# A helical minibinder against an H15 domain-containing protein

The binder covered a mostly helical stretch at the C-terminal end of an H15 domain-containing protein from Chalcidoidea. This surface combined exposed aromatic and aliphatic side chains with polar and charged neighbours, including two basic residues from an earlier helix.

Target sequence: MSVRSSSTPRASSGHCSLTAKLVRDAVKELEKRRQRVPLSLLLTHFQQRLPVQRNVELLKHEILEQATKAVKLGYLRQFADGSYCLSTLRWQATVEEFGWD

Starting binder, 83 residues: SERERVKRVMVKNFRKVARNADRVTPSQMERLENEYADVVKENGFSPEELRQLYRKELGVELKEGLSPKQIMRAVFEALKAQQ

This is the structural model for those sequences.
């Protein structure tokens, strides 16, 4: 008799995986009301909009990971207090995303 | 300065987009136009400042009165024609 794990590995269909582009788009939306978007605002934004990870600490880690990627890709800028805004260089990031050779 | 860096990046991006003009889809162009307009607004670049930049760096003459999206498209078409 084999026993499968009581839960499916990370690929569960129970919640949406976040991406750097989703975080970029969230910052773009939230920036309309604030010049700098803290992680807490991103957390609330995703909890209200998408079927995201229910464990708050895991969700915070996922958001932070994807926001860090978005900064690395040039979509976002991060301030010393950890908050974000859209990068003024994001046009370059989009050109690179298109991947023309 | 950040403002001057943004200008240099914009010129570089125009050259890259123009070199790949045959591969730019309508969806990609629309996205590039929208982001260009947003970046121009955020940095407070005037139309005259941009006309001077593109004349100097790209050899492109633009007529007056163009919106940011129209400027982006006009520079793209002018560069495409130079190739």
């Amino acid at each position: 008799m084999s026993v499968r794990s009581s839960s499916t590995p990370r690929a569960s269909s129970g919640h949406c995986s976040l991406t750097a582009k989703l975080v970029r788009d969230a910052v773009k939306e939230l920036e309309k009301r604030r010049q700098r978007v803290p992680l807490s605002l991103l957390l609330t934004h995703f909890q209200q909009r998408l079927p995201v990870q229910r464990n708050v600490e895991l969700l915070k880690h996922e958001i932070l990971e994807q926001a860090t990627k978005a900064v690395k890709l040039g979509y976002l800028r991060q301030f010393a207090d950890g908050s974000y805004c859209l990068s003024t260089l994001r046009w370059q990031a989009t050109v690179e995303e298109f991947g023309w050779d | 300065s950040e403002r001057e860096r943004v200008k240099r990046v914009m010129v570089k991006n125009f050259r890259k987009v123009a070199r790949n003009a045959d591969r730019v889809t309508p969806s990609q162009m629309e996205r590039l136009e929208n982001e260009y307009a947003d970046v121009v607004k955020e940095n407070g670049f005037s139309p005259e400042e941009l006309r001077q930049l593109y004349r100097k760096e790209l050899g492109v003459e633009l007529k007056e009165g163009l919106s940011p999206k129209q400027i982006m498209r006009a520079v793209f078409e002018a560069l495409k024609a130079q190739q």

The binder met this surface mainly through helices 1 and 2, which lay against target W91, V95, F98 and W100 and formed salt bridges with target K28, R90, E96 and E97. All structures and binding effects here are computational predictions, with no experimental measurements behind them. Each mutant was built on and compared with the template, meaning the best design up to that point. Edits always refer to binder residues.

## Around target W91 and the T88 loop

E35Y underperformed the starting template in silico. In binder helix 2, E35 had packed against target T94 and hydrogen-bonded to it. The mutant could not be placed on the target with confidence, so its contacts were unknown. Tyrosine can also form hydrogen bonds, but its rigid ring may have been a poor substitute for a flexible acid.

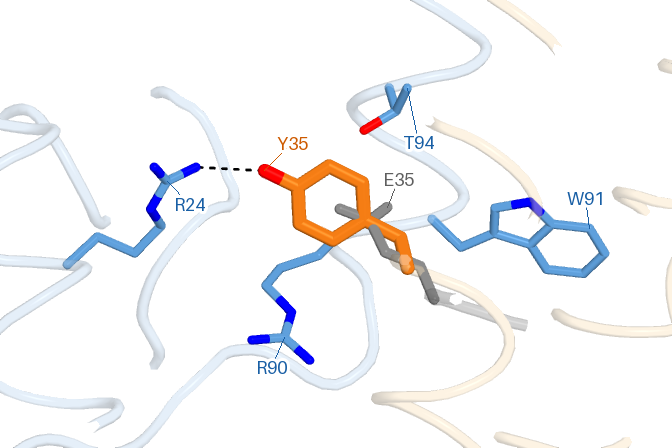
E35Y near target R90, W91 and T94, with the old side chain in gray, the new one in orange and target residues in blue, as in all close-ups. Only one of the repeated predictions is pictured each time, with dashes for its possible hydrogen bonds; the discussion ignores those that don't recur across predictions.

The pair F14L+N43F also underperformed. Binder F14, in helix 1, had rested on target W91, while N43, in helix 2, only grazed target T88. No reliable complex emerged. Removing an aromatic partner of the tryptophan could have hurt, as could adding bulk at the edge of the site, and the two effects were not separable.

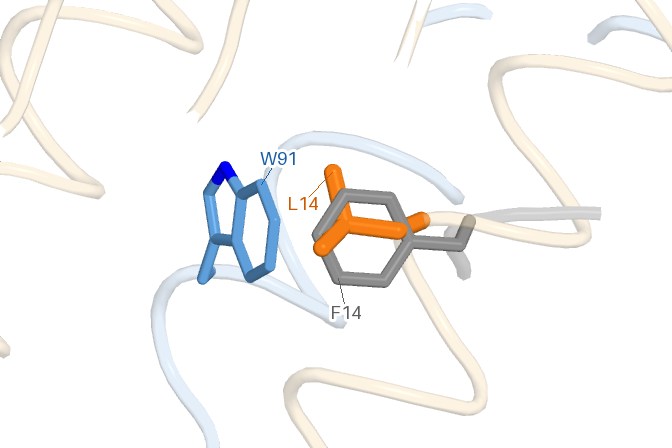
F14L beside target W91.

With N13F, the design fell behind the template in silico. The helix 1 asparagine had fitted against target W91, Q92 and V95. The mutant's binding mode was uncertain, but a phenyl ring may have been too large or too nonpolar for a spot partly lined by glutamine.

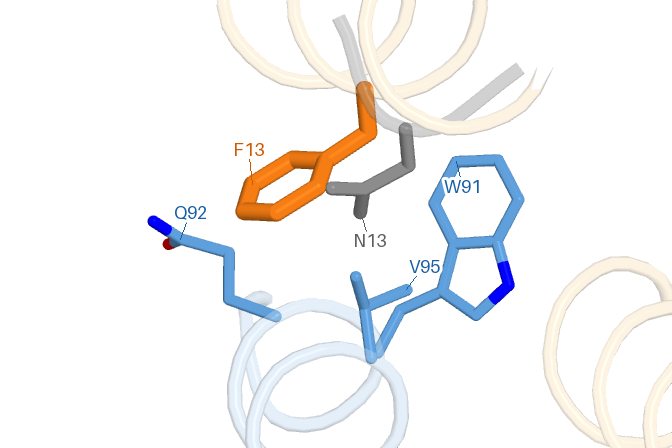
N13F with target W91, Q92 and V95.

E2R underperformed as well. At the start of binder helix 1, E2 had made a hydrogen bond to target T88, and its replacement left no dependable model of the complex. Arginine cannot accept a hydrogen bond through its side chain as a carboxylate does, which may explain the result.

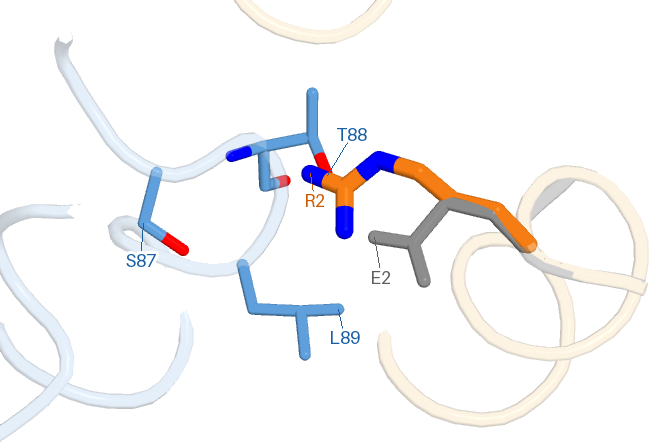
E2R, overlaid on the template's pose, with target S87, T88 and L89.

## The W100 end and the charged rim

N20E+Y36E underperformed in silico. Binder N20, in helix 1, had lain against target W100, and Y36, in helix 2, against target W91. The mutant found no convincing position on the target. Each edit put a negative charge beside a tryptophan, where shedding water would be costly, and either could have been responsible.

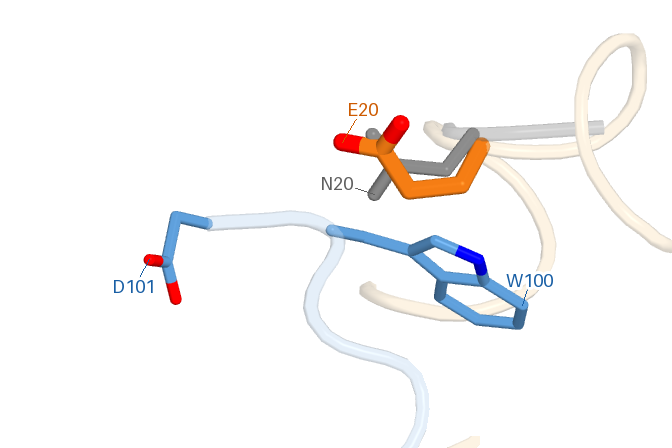
N20E near target W100 and D101.

The template also outperformed V17T+E42S. Binder V17 had given target W100 a nonpolar contact from helix 1, and E42 had formed a salt bridge from helix 2 to target R90. Threonine is a more polar counterpart of valine, and serine has no charge to offer the arginine. Both were plausible costs, though the modelled complex was too uncertain to show either.

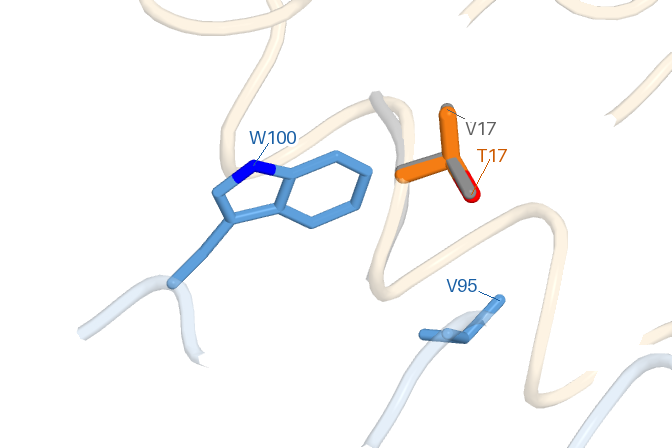
V17T, overlaid on the template's pose, with target V95 and W100.

R31Y+Y36A, both in helix 2, underperformed. Binder R31 had packed on target T94 and F98 and paired with target E97, although it also sat near the like charge of target R24. Tyrosine removed the possible repulsion along with the salt bridge, while alanine took away the ring that binder Y36 had laid on target W91. No trustworthy pose resulted, and the loss could not be assigned to one edit.

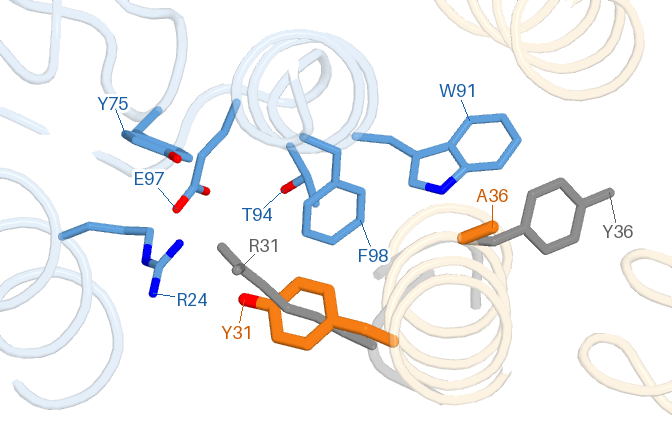
R31Y+Y36A with target R24, Y75, W91, T94, E97 and F98.

For V24F, the in silico result was again underperformance. Binder V24 sat in the loop between helices 1 and 2 and touched target W100. An aromatic ring can stack on tryptophan, but this mutant had no well-defined placement, so the loop may have lacked room for one.

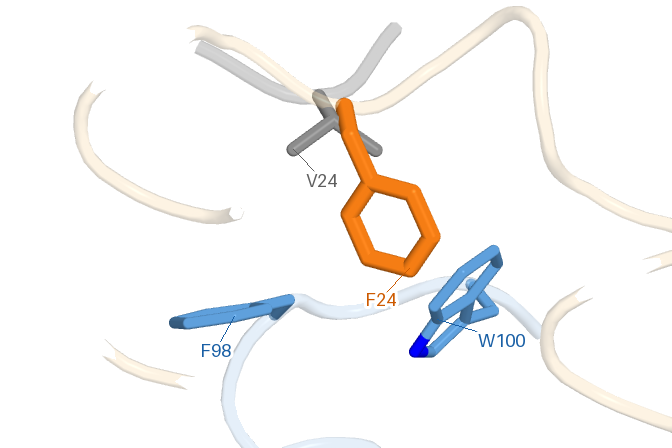
V24F near target F98 and W100.

K16Y+N20I, both in helix 1, underperformed the template. Binder K16 had done two jobs, resting its carbon chain on target V95 and pairing its amine with target E96, while N20 had contacted target W100. The more hydrophobic replacements gave no credible complex. Loss of the salt bridge was one possible cause, but the isoleucine could have contributed too.

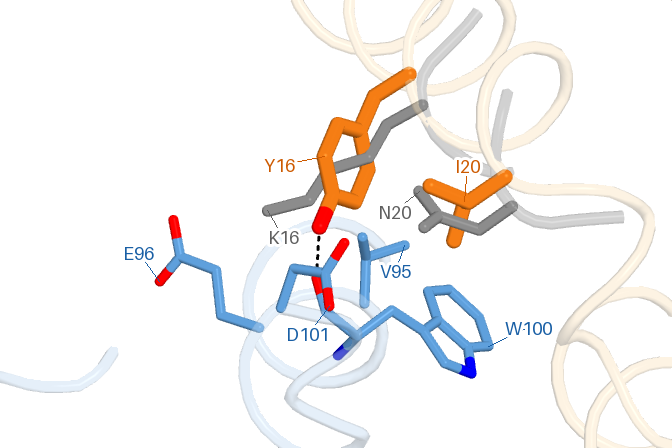
K16Y+N20I with target V95, E96, W100 and D101.

On its own, D38S underperformed in silico. The helix 2 aspartate had formed a salt bridge with target K28, and without it the binder's placement became unreliable. A short, neutral serine probably could not stand in for an acid on this basic part of the target.

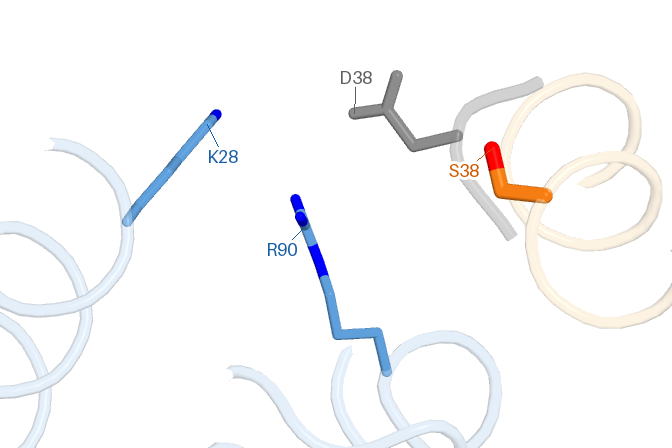
D38S near target K28 and R90.

## The aromatic patch and its flanks

M10F+Q28M outperformed the starting design in silico and became the template. In helix 1, binder F10 packed on target W91 as the methionine had. In helix 2, binder M28 kept the glutamine's contact with target F98 but, in this model, not that with W100. Nearby, binder E35 traded packing on target T94 for packing on R90, and binder R31 came away from target F98.

A ring against tryptophan and a nonpolar chain against phenylalanine were both reasonable matches. The contacts showed no obvious net gain, however, and neither edit was tested alone.

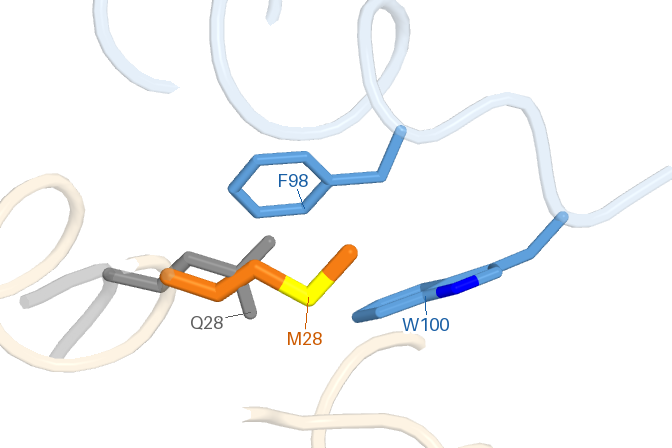
Q28M beside target F98 and W100.

E2D+E42W underperformed the new template by a wide margin. Binder E2 had hydrogen-bonded to target T88, and E42 had paired with target R90. Aspartate kept the charge with less reach, whereas tryptophan replaced an acid with a bulky neutral ring. The complex was not confidently modelled. As with the earlier edits at these positions, the result suggested that a full-length glutamate was useful at one or both.

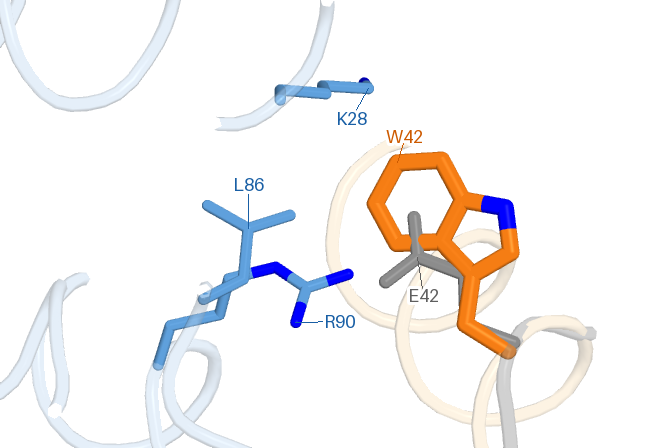
E42W, overlaid on the template's pose, with target K28, L86 and R90.

V6I+K16L, both in helix 1, underperformed in silico. Binder V6 had only brushed target T88 and L89, and the larger isoleucine packed on L89. Binder L16 retained the lysine's contacts with target V95 and W100 but lost the salt bridge to E96, and binder E35 no longer packed on target R90. The added packing apparently did not offset these losses, which was consistent with the result for the mutant containing K16Y.

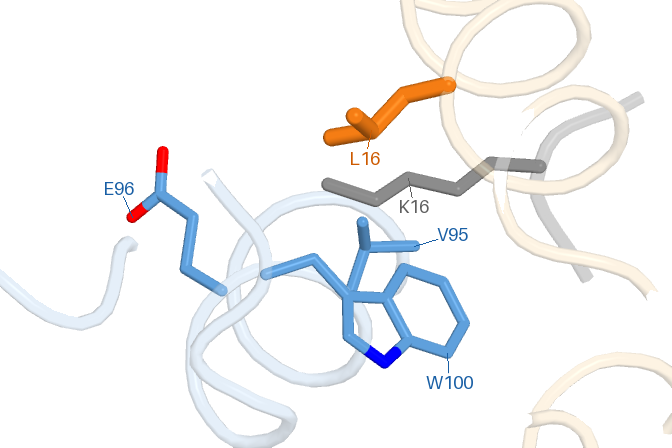
K16L with target V95, E96 and W100.

## The faces of target R90 and W91

V39T underperformed heavily. The helix 2 valine had packed against target R90, and the mutant had no reliable pose. Because the edit did little more than exchange a methyl for a hydroxyl, the size of the loss suggested that this spot needed a nonpolar surface, perhaps against the carbon portion of the arginine.

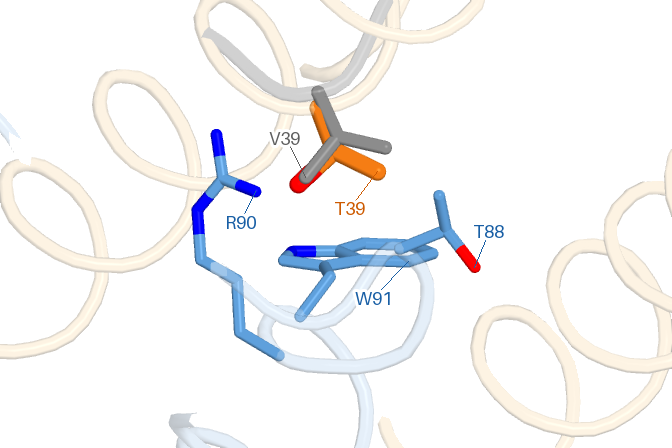
V39T, overlaid on the template's pose, with target T88, R90 and W91.

F14Y+R23N performed on a par with the template in silico and was not carried forward. Both helix 1 positions kept their partners, with binder Y14 on target W91 and binder N23 on target W100. Unless the edits offset each other, position 14 tolerated a hydroxyl on its ring and position 23 did not need a positive charge.

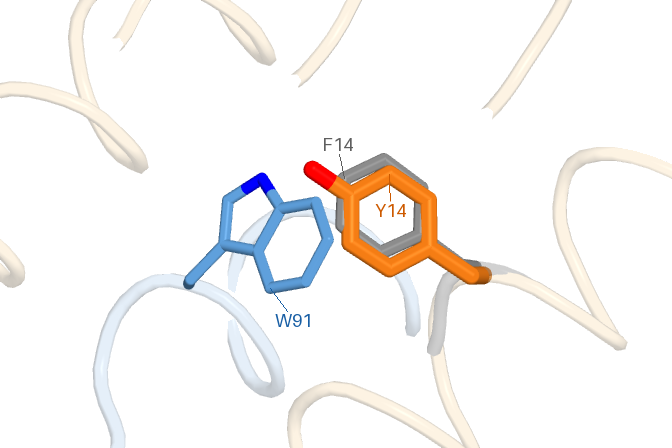
F14Y beside target W91.

E35R fell far short of the template. By this stage, binder E35 packed on target R90 and W91 and formed a salt bridge with R90. Reversing the charge left the binding mode unresolved. Repulsion from the target arginine was a likely factor, and together with E35Y the result suggested that larger residues lacking the acid were a poor fit.

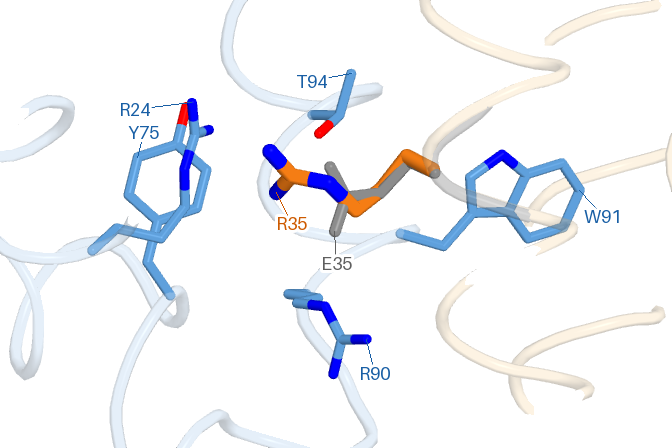
E35R, overlaid on the template's pose, with target R24, Y75, R90, W91 and T94.

N43S outperformed the template in silico and replaced it. Like the asparagine, the helix 2 serine made only marginal contact with target T88. The gains appeared elsewhere, as binder R5 packed on target L89 and binder V39 on target T88. A smaller side chain may have let the binder settle closer to this loop, a reading also compatible with the underperformance of F14L+N43F.

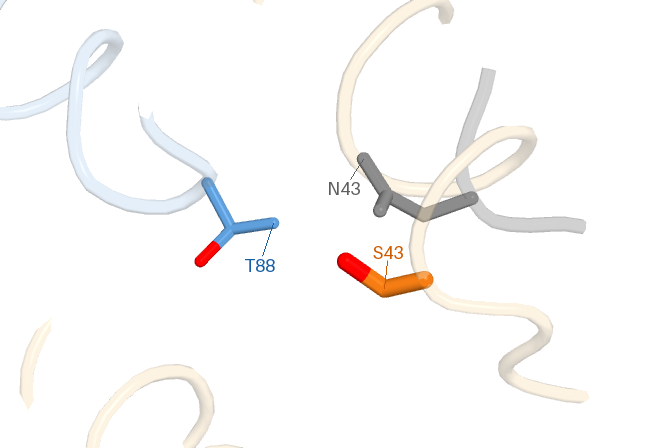
N43S beside target T88.

## Helix 2 across the centre of the site

L32F+D38E outperformed the template by a wide margin, and both edits were carried forward. Binder L32 had packed on target W91 and F98, with a backbone hydrogen bond to W91. The phenylalanine lacked that bond but spread across target W91, T94, V95, F98 and W100, while binder V17 lost its contact with W100. Binder D38, by then only loosely touching target K28 and R90, became a glutamate that formed salt bridges with both.

The ring appeared to fill the hydrophobic centre more completely, and the longer acid to reach the basic rim more easily. Their separate contributions remained unknown.

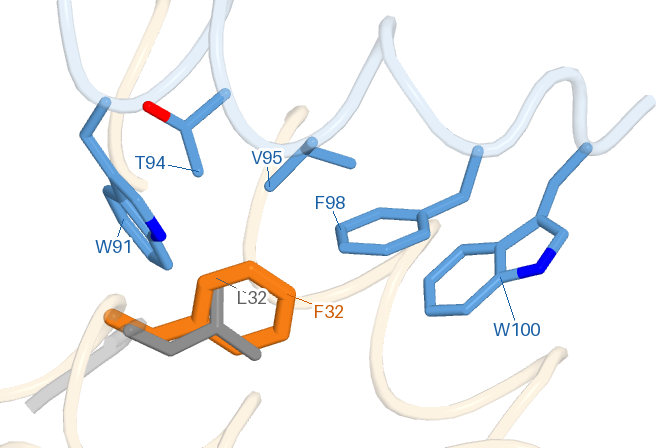
L32F with target W91, T94, V95, F98 and W100.

With V6I+E35D, the design greatly underperformed in silico. Binder I6 packed on target T88, which the valine had scarcely reached. Binder D35 kept the glutamate's contact with target W91 and its hydrogen bond to T94, but no longer packed on T94. Elsewhere, binder R31 gained packing on target T94, binder E38 gained a backbone hydrogen bond to target R90, and binder E42 came near the like charge of target E31.

The shorter acid may have shifted helix 2 unfavourably, although these modest changes did not fully explain so large a loss. V6I had appeared only in underperforming pairs and could not be ruled out.

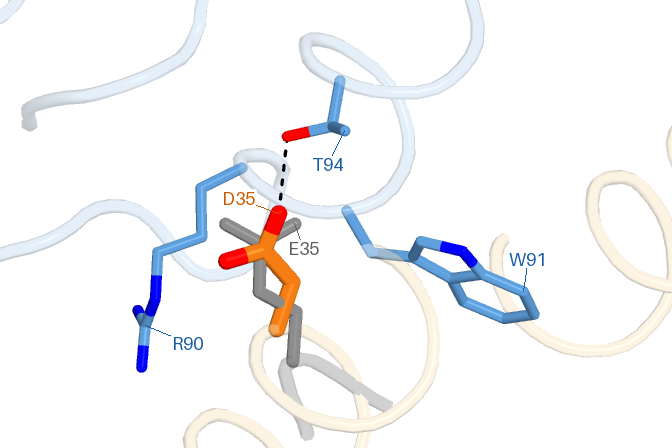
E35D with target R90, W91 and T94.

## What this target wants from a binder

The best design carried M10F+Q28M+L32F+D38E+N43S. It far outperformed the starting design in silico, and its interface was predicted with confidence.

Final binder sequence: SERERVKRVFVKNFRKVARNADRVTPSMMERFENEYAEVVKESGFSPEELRQLYRKELGVELKEGLSPKQIMRAVFEALKAQQ

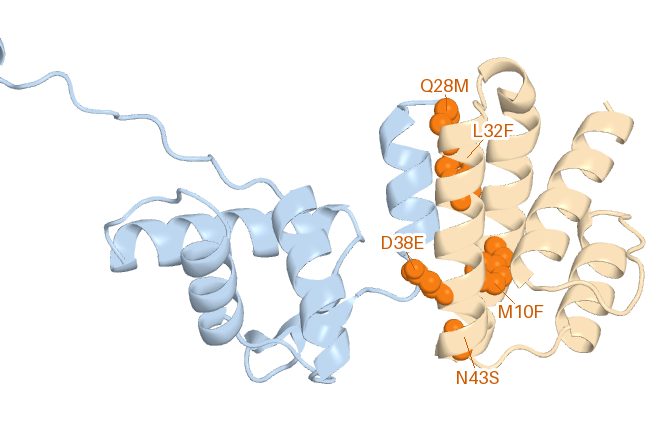
The final complex, with the target in pale blue, the binder in pale orange and the side chains that differ from the start as orange spheres.

At the centre, the predictions favored aromatic and nonpolar cover. Binder F10, F14, Y36 and M72 gathered around target W91, F32 spanned the patch from target W91 to W100, and M28 met target F98 and W100 in the final model. Tyrosine also seemed acceptable at binder position 14. Support for F10, M28, F32 and E38 came only from paired edits.

At the rim, the predictions favored complementary charges with enough reach. Binder E38 paired with target K28 and R90, E42 with target R90, and K16 with target E96. Glutamate was the preferred residue among those tried at binder positions 2 and 35, where it hydrogen-bonded to target T88 and T94, respectively. Beside target T88 and R90, the models preferred a nonpolar valine at binder position 39 and a small serine at 43.

The predictions argued against phenylalanine at binder positions 13 and 24, a polar residue at 39, a positive charge at 2 or 35, and giving up the rim's salt bridges. Added bulk was best placed where the target offered a broad hydrophobic surface to receive it.